A tryptophan on a loop is the landmark of this site on a DUF4065 domain-containing protein from Eubacteriales. The binder facing it is a 79-residue minibinder. All structures and outcomes here are computed, not measured in the laboratory.

Target sequence: MRKPYQAKTIAKFLIEAAEAAEPTICMTNSKLNSMLYYVQAWYMIKYGTPCFTDRLYAHSWGVAVEEVHYTFRMFGGCSLWGIMARQIKTDEKLKKKDQKQICKVLYQMGIYSAATLNRIVMNQKPYRDAYANTNNAAGVFGVITPESLRTYFSE

Starting binder: MDEVKEQFAALFAKAQVKGAEILEADAAAAKTDQSPKAQIARDKRKSIINFADYLYNQFQQEPDPDKLELNKEAYRRYF

The predicted pose of the binder on its target:
């Protein structure tokens, strides 16, 4: 049974792969977290197991893995590049098969702007159901579970 | 460590001047060249300038020679 990664390992790879893509895929903190949502969804469909262990949360402004979002929060909407991804320290090494699967998601979803991806994600049932459990005033955020992704994207 | 702090401060001072010049030139260039490739390049320079500022500010809070090396690379790569 494959052991899931930490989301920061996937995020670092996504930034680096987006910069190396032809044409270059412009990454932002928002787009990065939307990509993590789709990477997780893809792994639930393909393998029945999550790609990463970290939780995806439904915020009023979109989806986020908290650690990844927090890492780049000071850059706002600015683009993210490989030298900035060097701030992510990880002992994990992505297997070549995982690199290929993650790039598949990146190339398919990377054609959309951060705003468009965010809008699409926020209209999908996994986000909407999790957001029903979000209480911004209380600082409580609903979790987009791997199972909700599998159910929605398998149908 | 004092030597690393002095080197970083000198690098940061140079980076601030060059960063301001780059952003000003990019703002002027944006008026006449709005091609997607040019916009991506300007976005990248702006992000790297912001990253260099961030590394200096983090070094002030928690000195770390690795931050200096990343700052030097950011400066060389995109300035």
């Amino acid at each position: 049974m494959r052991k899931p990664y930490q989301a920061k390992t996937i995020a670092k790879f996504l930034i680096e792969a987006a910069e190396a893509a032809e044409p270059t895929i412009c990454m932002t903190n928002s787009k990065l977290n939307s990509m993590l949502y789709y990477v997780q969804a893809w792994y639930m469909i393909k393998y029945g197991t999550p790609c990463f262990t970290d939780r995806l949360y439904a915020h009023s402004w979109g989806v986020a893995v908290e650690e990844v979002h927090y890492t780049f929060r000071m850059f706002g909407g600015c683009s993210l590049w490989g030298i900035m991804a060097r701030q992510i320290k990880t002992d994990e090494k992505l297997k070549k098969k995982d690199q290929k699967q993650i790039c598949k998601v990146l190339y398919q979803m990377g054609i959309y702007s951060a705003a468009t991806l965010n809008r699409i994600v926020m209209n999908q049932k996994p986000y909407r159901d999790a957001y029903a459990n979000t209480n911004n005033a209380a600082g409580v955020f609903g979790v987009i579970t791997p199972e909700s992704l599998r159910t929605y994207f398998s149908e | 460590m004092d030597e690393v702090k002095e080197q970083f401060a000198a690098l940061f001072a140079k980076a601030q001047v060059k960063g301001a010049e780059i952003l000003e030139a990019d703002a002027a260039a944006a008026k006449t060249d709005q091609s997607p490739k040019a916009q991506i390049a300007r976005d990248k320079r702006k992000s790297i300038i912001n990253f260099a500022d961030y590394l200096y500010n983090q070094f002030q809070q928690e000195p770390d020679p690795d931050k200096l090396e990343l700052n030097k690379e950011a400066y060389r790569r995109y300035f």

The target's loop carries Cys78, Ser79 and the tryptophan, Trp81. Helices supply the nonpolar Met74, Phe75, Ile83 and Met84, along with Glu19, Arg86 and Gln87. The binder meets them with its second and third helices. Each trial alters the current lead, initially the starting design, and only improvements are carried forward.

## Trial 1: Ile40Val

The predicted binding call for Ile40Val is essentially no change. Both side chains rest against the target's Trp81 from helix 2, so isoleucine's extra carbon appears dispensable.

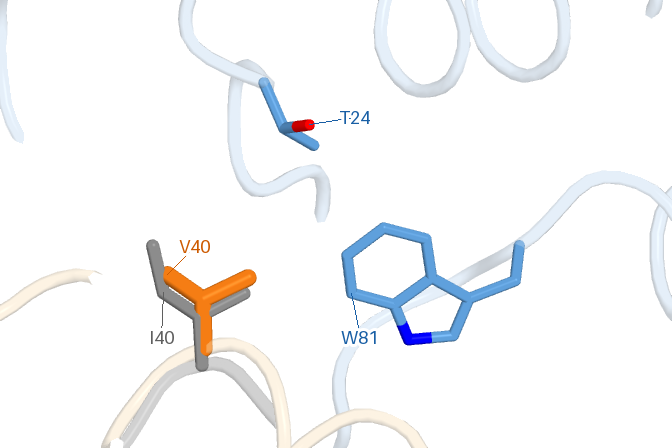
Ile40Val near Thr24 and Trp81, with the old side chain gray, the new one orange and the target's residues blue. Dashes in these pictures mark polar contacts in a single prediction; a bond that most other predictions lack is treated as absent in the text.

## Trial 2: Tyr54Thr + Glu73Trp

Under Tyr54Thr + Glu73Trp, the interface is expected to become weaker. On helix 2, threonine still touches the target's Met74 and Phe75 but lacks tyrosine's hydrogen bond to Gln87. On helix 3, tryptophan lies against the target's Ile83 and Arg86 without glutamate's salt bridge to the latter. Added packing around Ile83 apparently cannot repay the polar losses, though either change could be responsible.

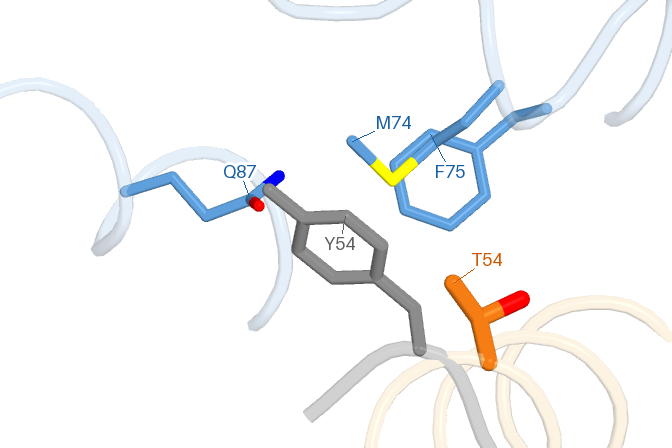
Tyr54Thr with the target's Met74, Phe75 and Gln87.

## Trial 3: Asp43Lys

The thing to know about Asp43Lys is that it greatly weakens the predicted interaction. Asp43, on helix 2, hydrogen-bonds through its backbone to the target's Ser79, whereas the variant cannot be placed reliably. Lysine has the same backbone, so its positive charge or length may be the trouble.

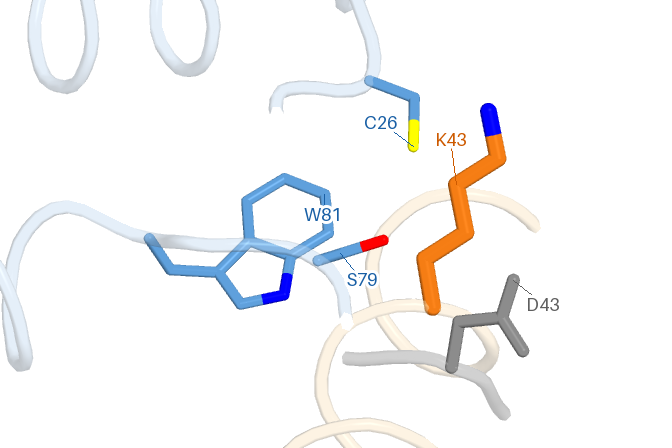
Asp43Lys with the target's Cys26, Ser79 and Trp81.

## Trial 4: Ser47Gln + Arg77His

The computed call for Ser47Gln + Arg77His is a large loss. In the current lead, Ser47 on helix 2 hydrogen-bonds to both backbone and side chain of the target's Ser79 and touches Met84. Arg77 on helix 3 forms a salt bridge with the target's Glu19. Glutamine may be too long and histidine too weakly charged, but the variant yields no trustworthy arrangement to inspect.

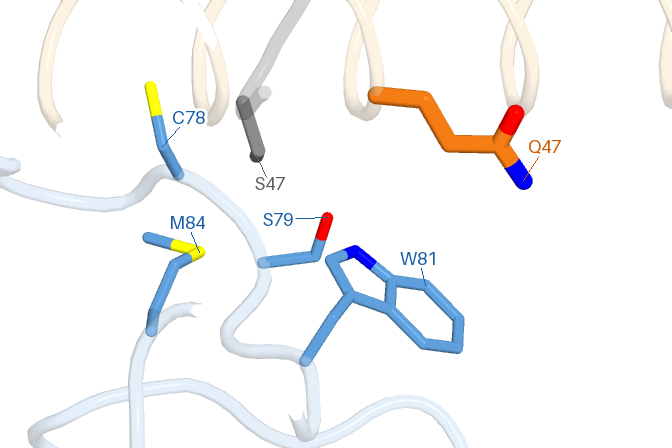
Ser47Gln, laid onto the earlier design's pose, with the target's Cys78, Ser79, Trp81 and Met84.

## Trial 5: Ile48Leu

Under Ile48Leu, the modelled interface becomes neither clearly stronger nor weaker. This helix 2 side chain shifts from the target's Trp81 to Met84, apparently an even trade of nonpolar contacts.

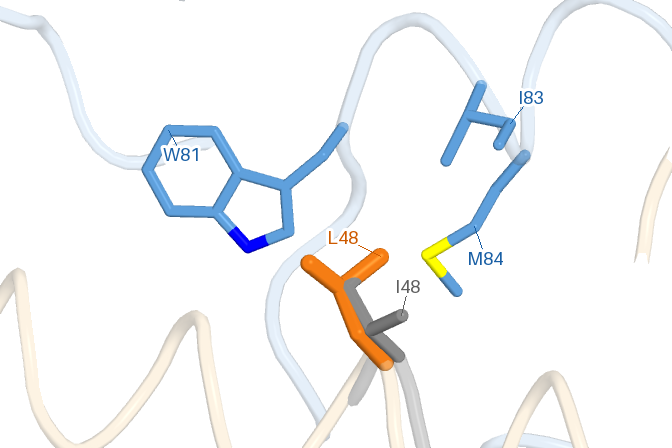
Ile48Leu with the target's Trp81, Ile83 and Met84.

## Trial 6: Asp43Glu

Asp43Glu is predicted to leave the interaction much as it is. Aspartate's backbone bond to the target's Ser79 gives way to a glutamate that touches Ser79 and hydrogen-bonds to its backbone. Set beside the lysine result, this suggests that some extra length is tolerated when the charge stays negative.

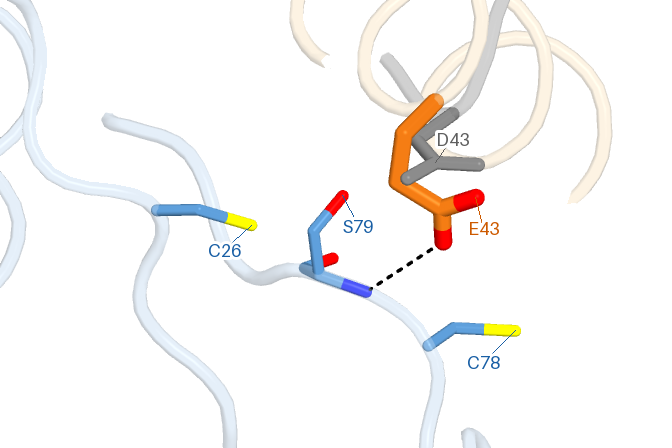
Asp43Glu with the target's Cys26, Cys78 and Ser79.

## Trial 7: Asn50Met + Asn57Gln

The predicted call for Asn50Met + Asn57Gln is a gain, and both helix 2 changes enter the current lead. Asn50 only grazes the target's Phe75 and Cys78, while the flexible, nonpolar methionine settles against both. Position 57 has no lasting contact in either form. The binder's Leu70 and Tyr78 also gain contacts with the target's Ile83. Methionine is the likelier cause, but neither change is tested alone.

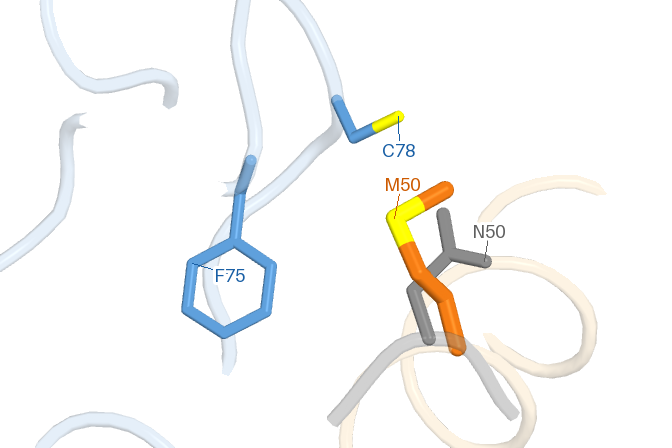
Asn50Met with the target's Phe75 and Cys78.

## Trial 8: Lys44Gln + Phe51Ile

Under Lys44Gln + Phe51Ile, the interface is expected to become far weaker. On helix 2 of the current lead, Lys44 pairs with the target's Glu19 and lies against Trp81, while Phe51 nestles among the target's Phe75, Ile83, Met84 and Gln87. The variant's placement is uncertain, and losing the charge, the ring or both could explain the result.

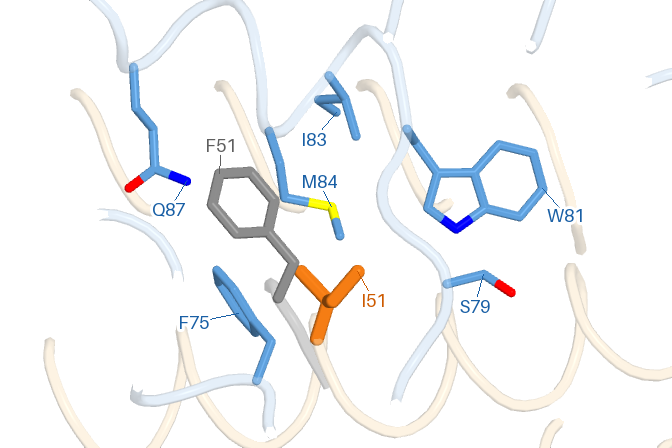
Phe51Ile with target residues including Phe75, Ile83, Met84 and Gln87.

## Trial 9: Gln39Arg

The point about Gln39Arg is that it leaves the computed interaction about the same. Neither side chain at this helix 2 position steadily engages the target, so the new charge presumably finds no partner.

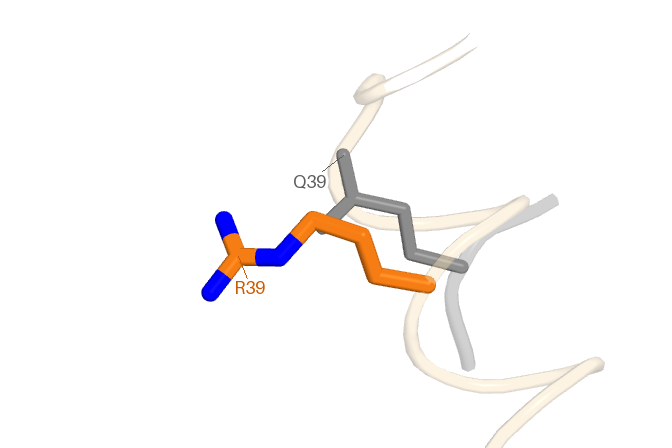
Gln39Arg, with no target residue close enough to draw.

## Trial 10: Phe51His

The modelled binding call for Phe51His is a large loss. Histidine still meets the target's Phe75, Ile83 and Met84 but no longer Gln87, and the binder's Ile48, Tyr54 and Leu70 each lose a packing contact. A smaller, more polar ring seems to suit this hydrophobic patch poorly and to loosen its surroundings.

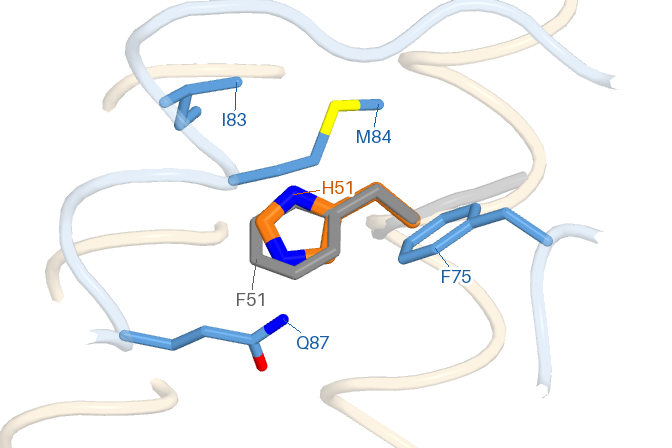
Phe51His with the target's Phe75, Ile83, Met84 and Gln87.

## Trial 11: Ser47Asn + Met50Ser

Under Ser47Asn + Met50Ser, the predicted interface becomes weaker. Asparagine keeps a hydrogen bond to the target's Ser79 but misses the one to its backbone, and the short Ser50 gives up methionine's hold on the target's Phe75 and Cys78. Polar fit and nonpolar cover decline together, so their costs cannot be separated.

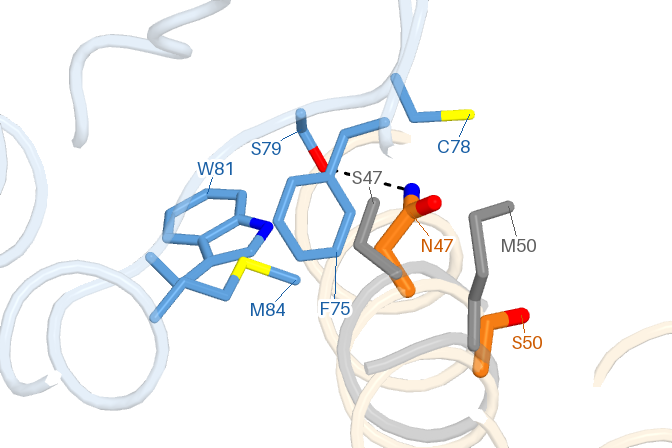
Ser47Asn + Met50Ser with the target's Phe75, Cys78, Ser79, Trp81 and Met84.

## Trial 12: Lys44Leu + Ser47Leu

Lys44Leu + Ser47Leu sharply weakens the modelled interaction. No dependable complex emerges. Leucine can supply neither lysine's salt bridge to the target's Glu19 nor serine's hydrogen bonds to Ser79, which suggests that hydrophobic bulk cannot replace this pair of polar residues.

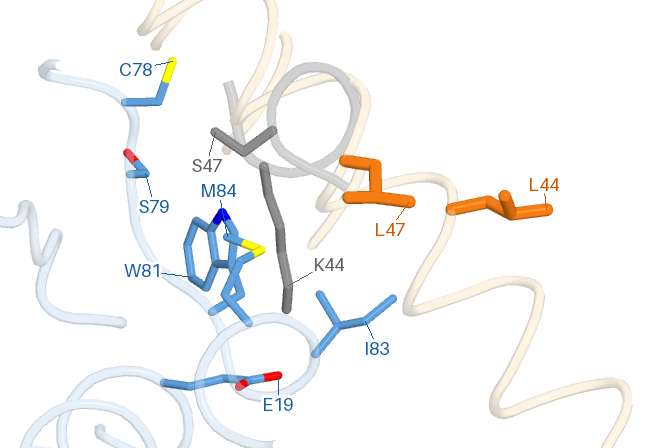
Lys44Leu + Ser47Leu with target residues including Glu19, Ser79 and Trp81.

## Trial 13: Glu73Ile

The computed call for Glu73Ile is a loss. Isoleucine retains contact with the target's Ile83 but cannot pair with Arg86, and the binder's Tyr78 loses its hydrogen bonds to the target's Glu19 and Ile83. Together with the tryptophan variant, this points to a role for the negative charge.

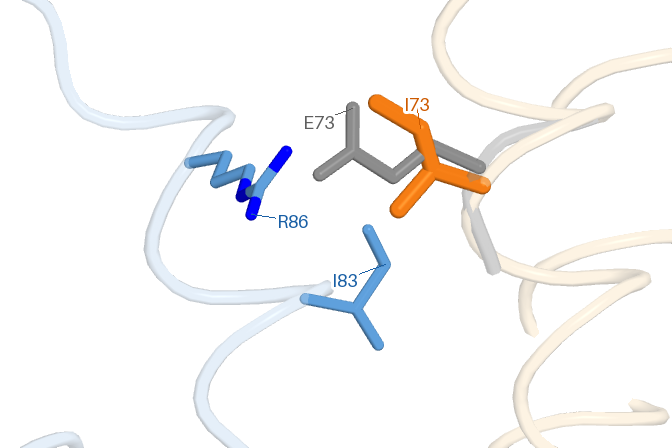
Glu73Ile with the target's Ile83 and Arg86.

## Trial 14: Ser47Asp

Under Ser47Asp, the interface is predicted to become much weaker. Aspartate abandons the target's Ser79 to touch and hydrogen-bond with Trp81, while the binder's Ile40 and Met50 lose their packing. Serine's hydroxyl can both donate and accept hydrogen bonds, whereas a carboxylate only accepts, which may force a poorer fit against the loop.

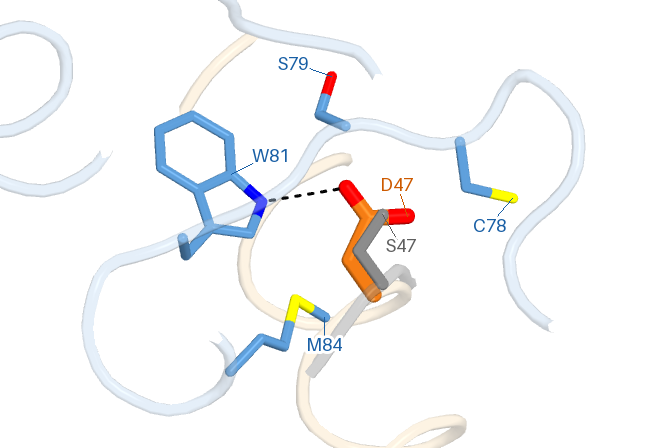
Ser47Asp with the target's Cys78, Ser79, Trp81 and Met84.

## Trial 15: Leu68Tyr

The thing to know about Leu68Tyr is that it strengthens the predicted interaction, so it joins the current lead. Neither residue at this helix 3 position holds a contact with the target. Elsewhere, the binder's Ile48 moves from the target's Trp81 to Ile83, and its Tyr78 leaves the target's Glu19. These shifts do not clearly explain the gain.

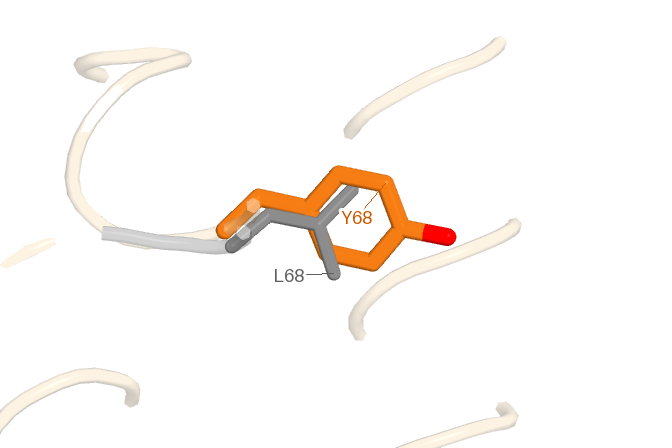
Leu68Tyr, with no target residue near enough to show.

## Trial 16: Ile40Tyr + Leu70Tyr

The predicted call for Ile40Tyr + Leu70Tyr is a large loss. Position 40 leaves the target's Trp81 for Cys26. Position 70, on helix 3, stays against the target's Arg86 but trades packing on Ile83 for a hydrogen bond to its backbone. The binder's Asp43 and Ser47 also lose contacts, so one or both rings may be too bulky.

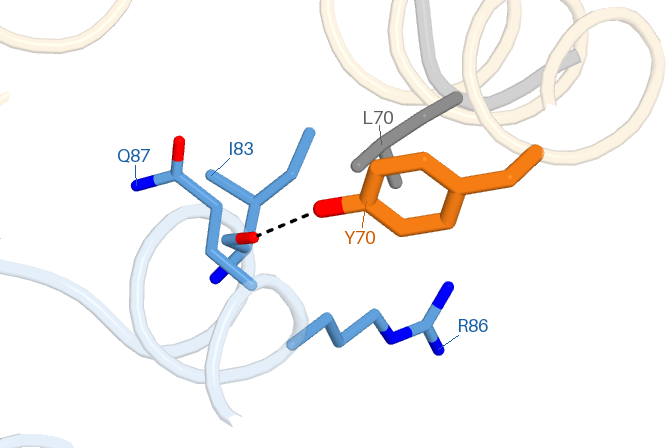
Leu70Tyr with the target's Ile83, Arg86 and Gln87.

## Trial 17: Asn71Phe

Under Asn71Phe, the computed interface becomes stronger, and the change is kept. This helix 3 position has no persistent target contact before or after, so direct contacts offer no explanation.

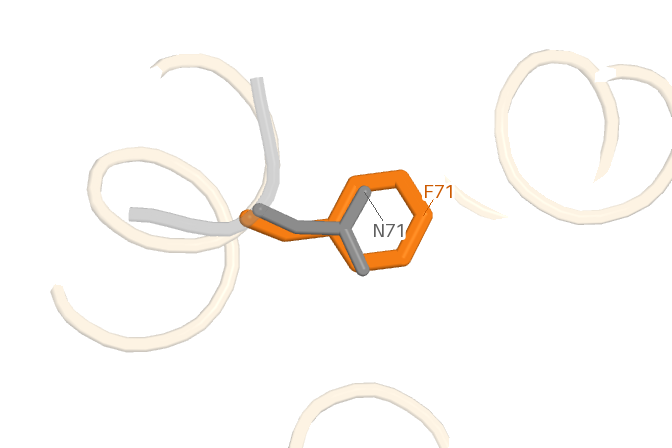
Asn71Phe, with no target residue close enough to draw.

## What the predictions favor

The best design carries Asn50Met + Asn57Gln + Leu68Tyr + Asn71Phe. It is predicted to bind far better than the start, with a confidently modelled interface.

Final binder: MDEVKEQFAALFAKAQVKGAEILEADAAAAKTDQSPKAQIARDKRKSIIMFADYLYQQFQQEPDPDKYELFKEAYRRYF

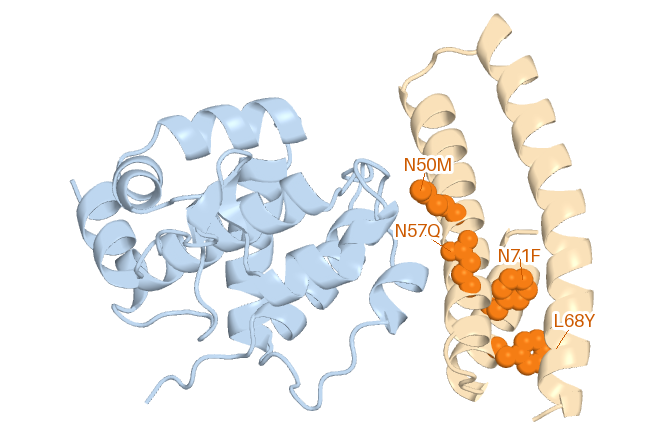
The final complex, with the target pale blue, the binder pale orange and side chains that differ from the start as orange spheres.

The predictions favor a nonpolar center on binder helix 2: phenylalanine at 51 among the target's Phe75, Ile83 and Met84, flanked by Met50 and Tyr54, although those two are tested only in paired changes. Medium aliphatic side chains serve at 40 and 48, where valine and leucine respectively are tolerated, and leucine serves at 70. Aromatic residues at 68 and 71 help for reasons the contacts leave open.

Around that center, they favor matched polar groups: a small hydroxyl at binder position 47 for the target's Ser79, an acid at 73 for Arg86, an acid at 43 beside the loop, and probably lysine at 44 for Glu19 and Trp81.

They disfavor lysine at 43, aspartate at 47, histidine at 51 and isoleucine at 73. Paired changes also caution against other larger residues at 47, removing the charge at 44, and placing tyrosines at both 40 and 70.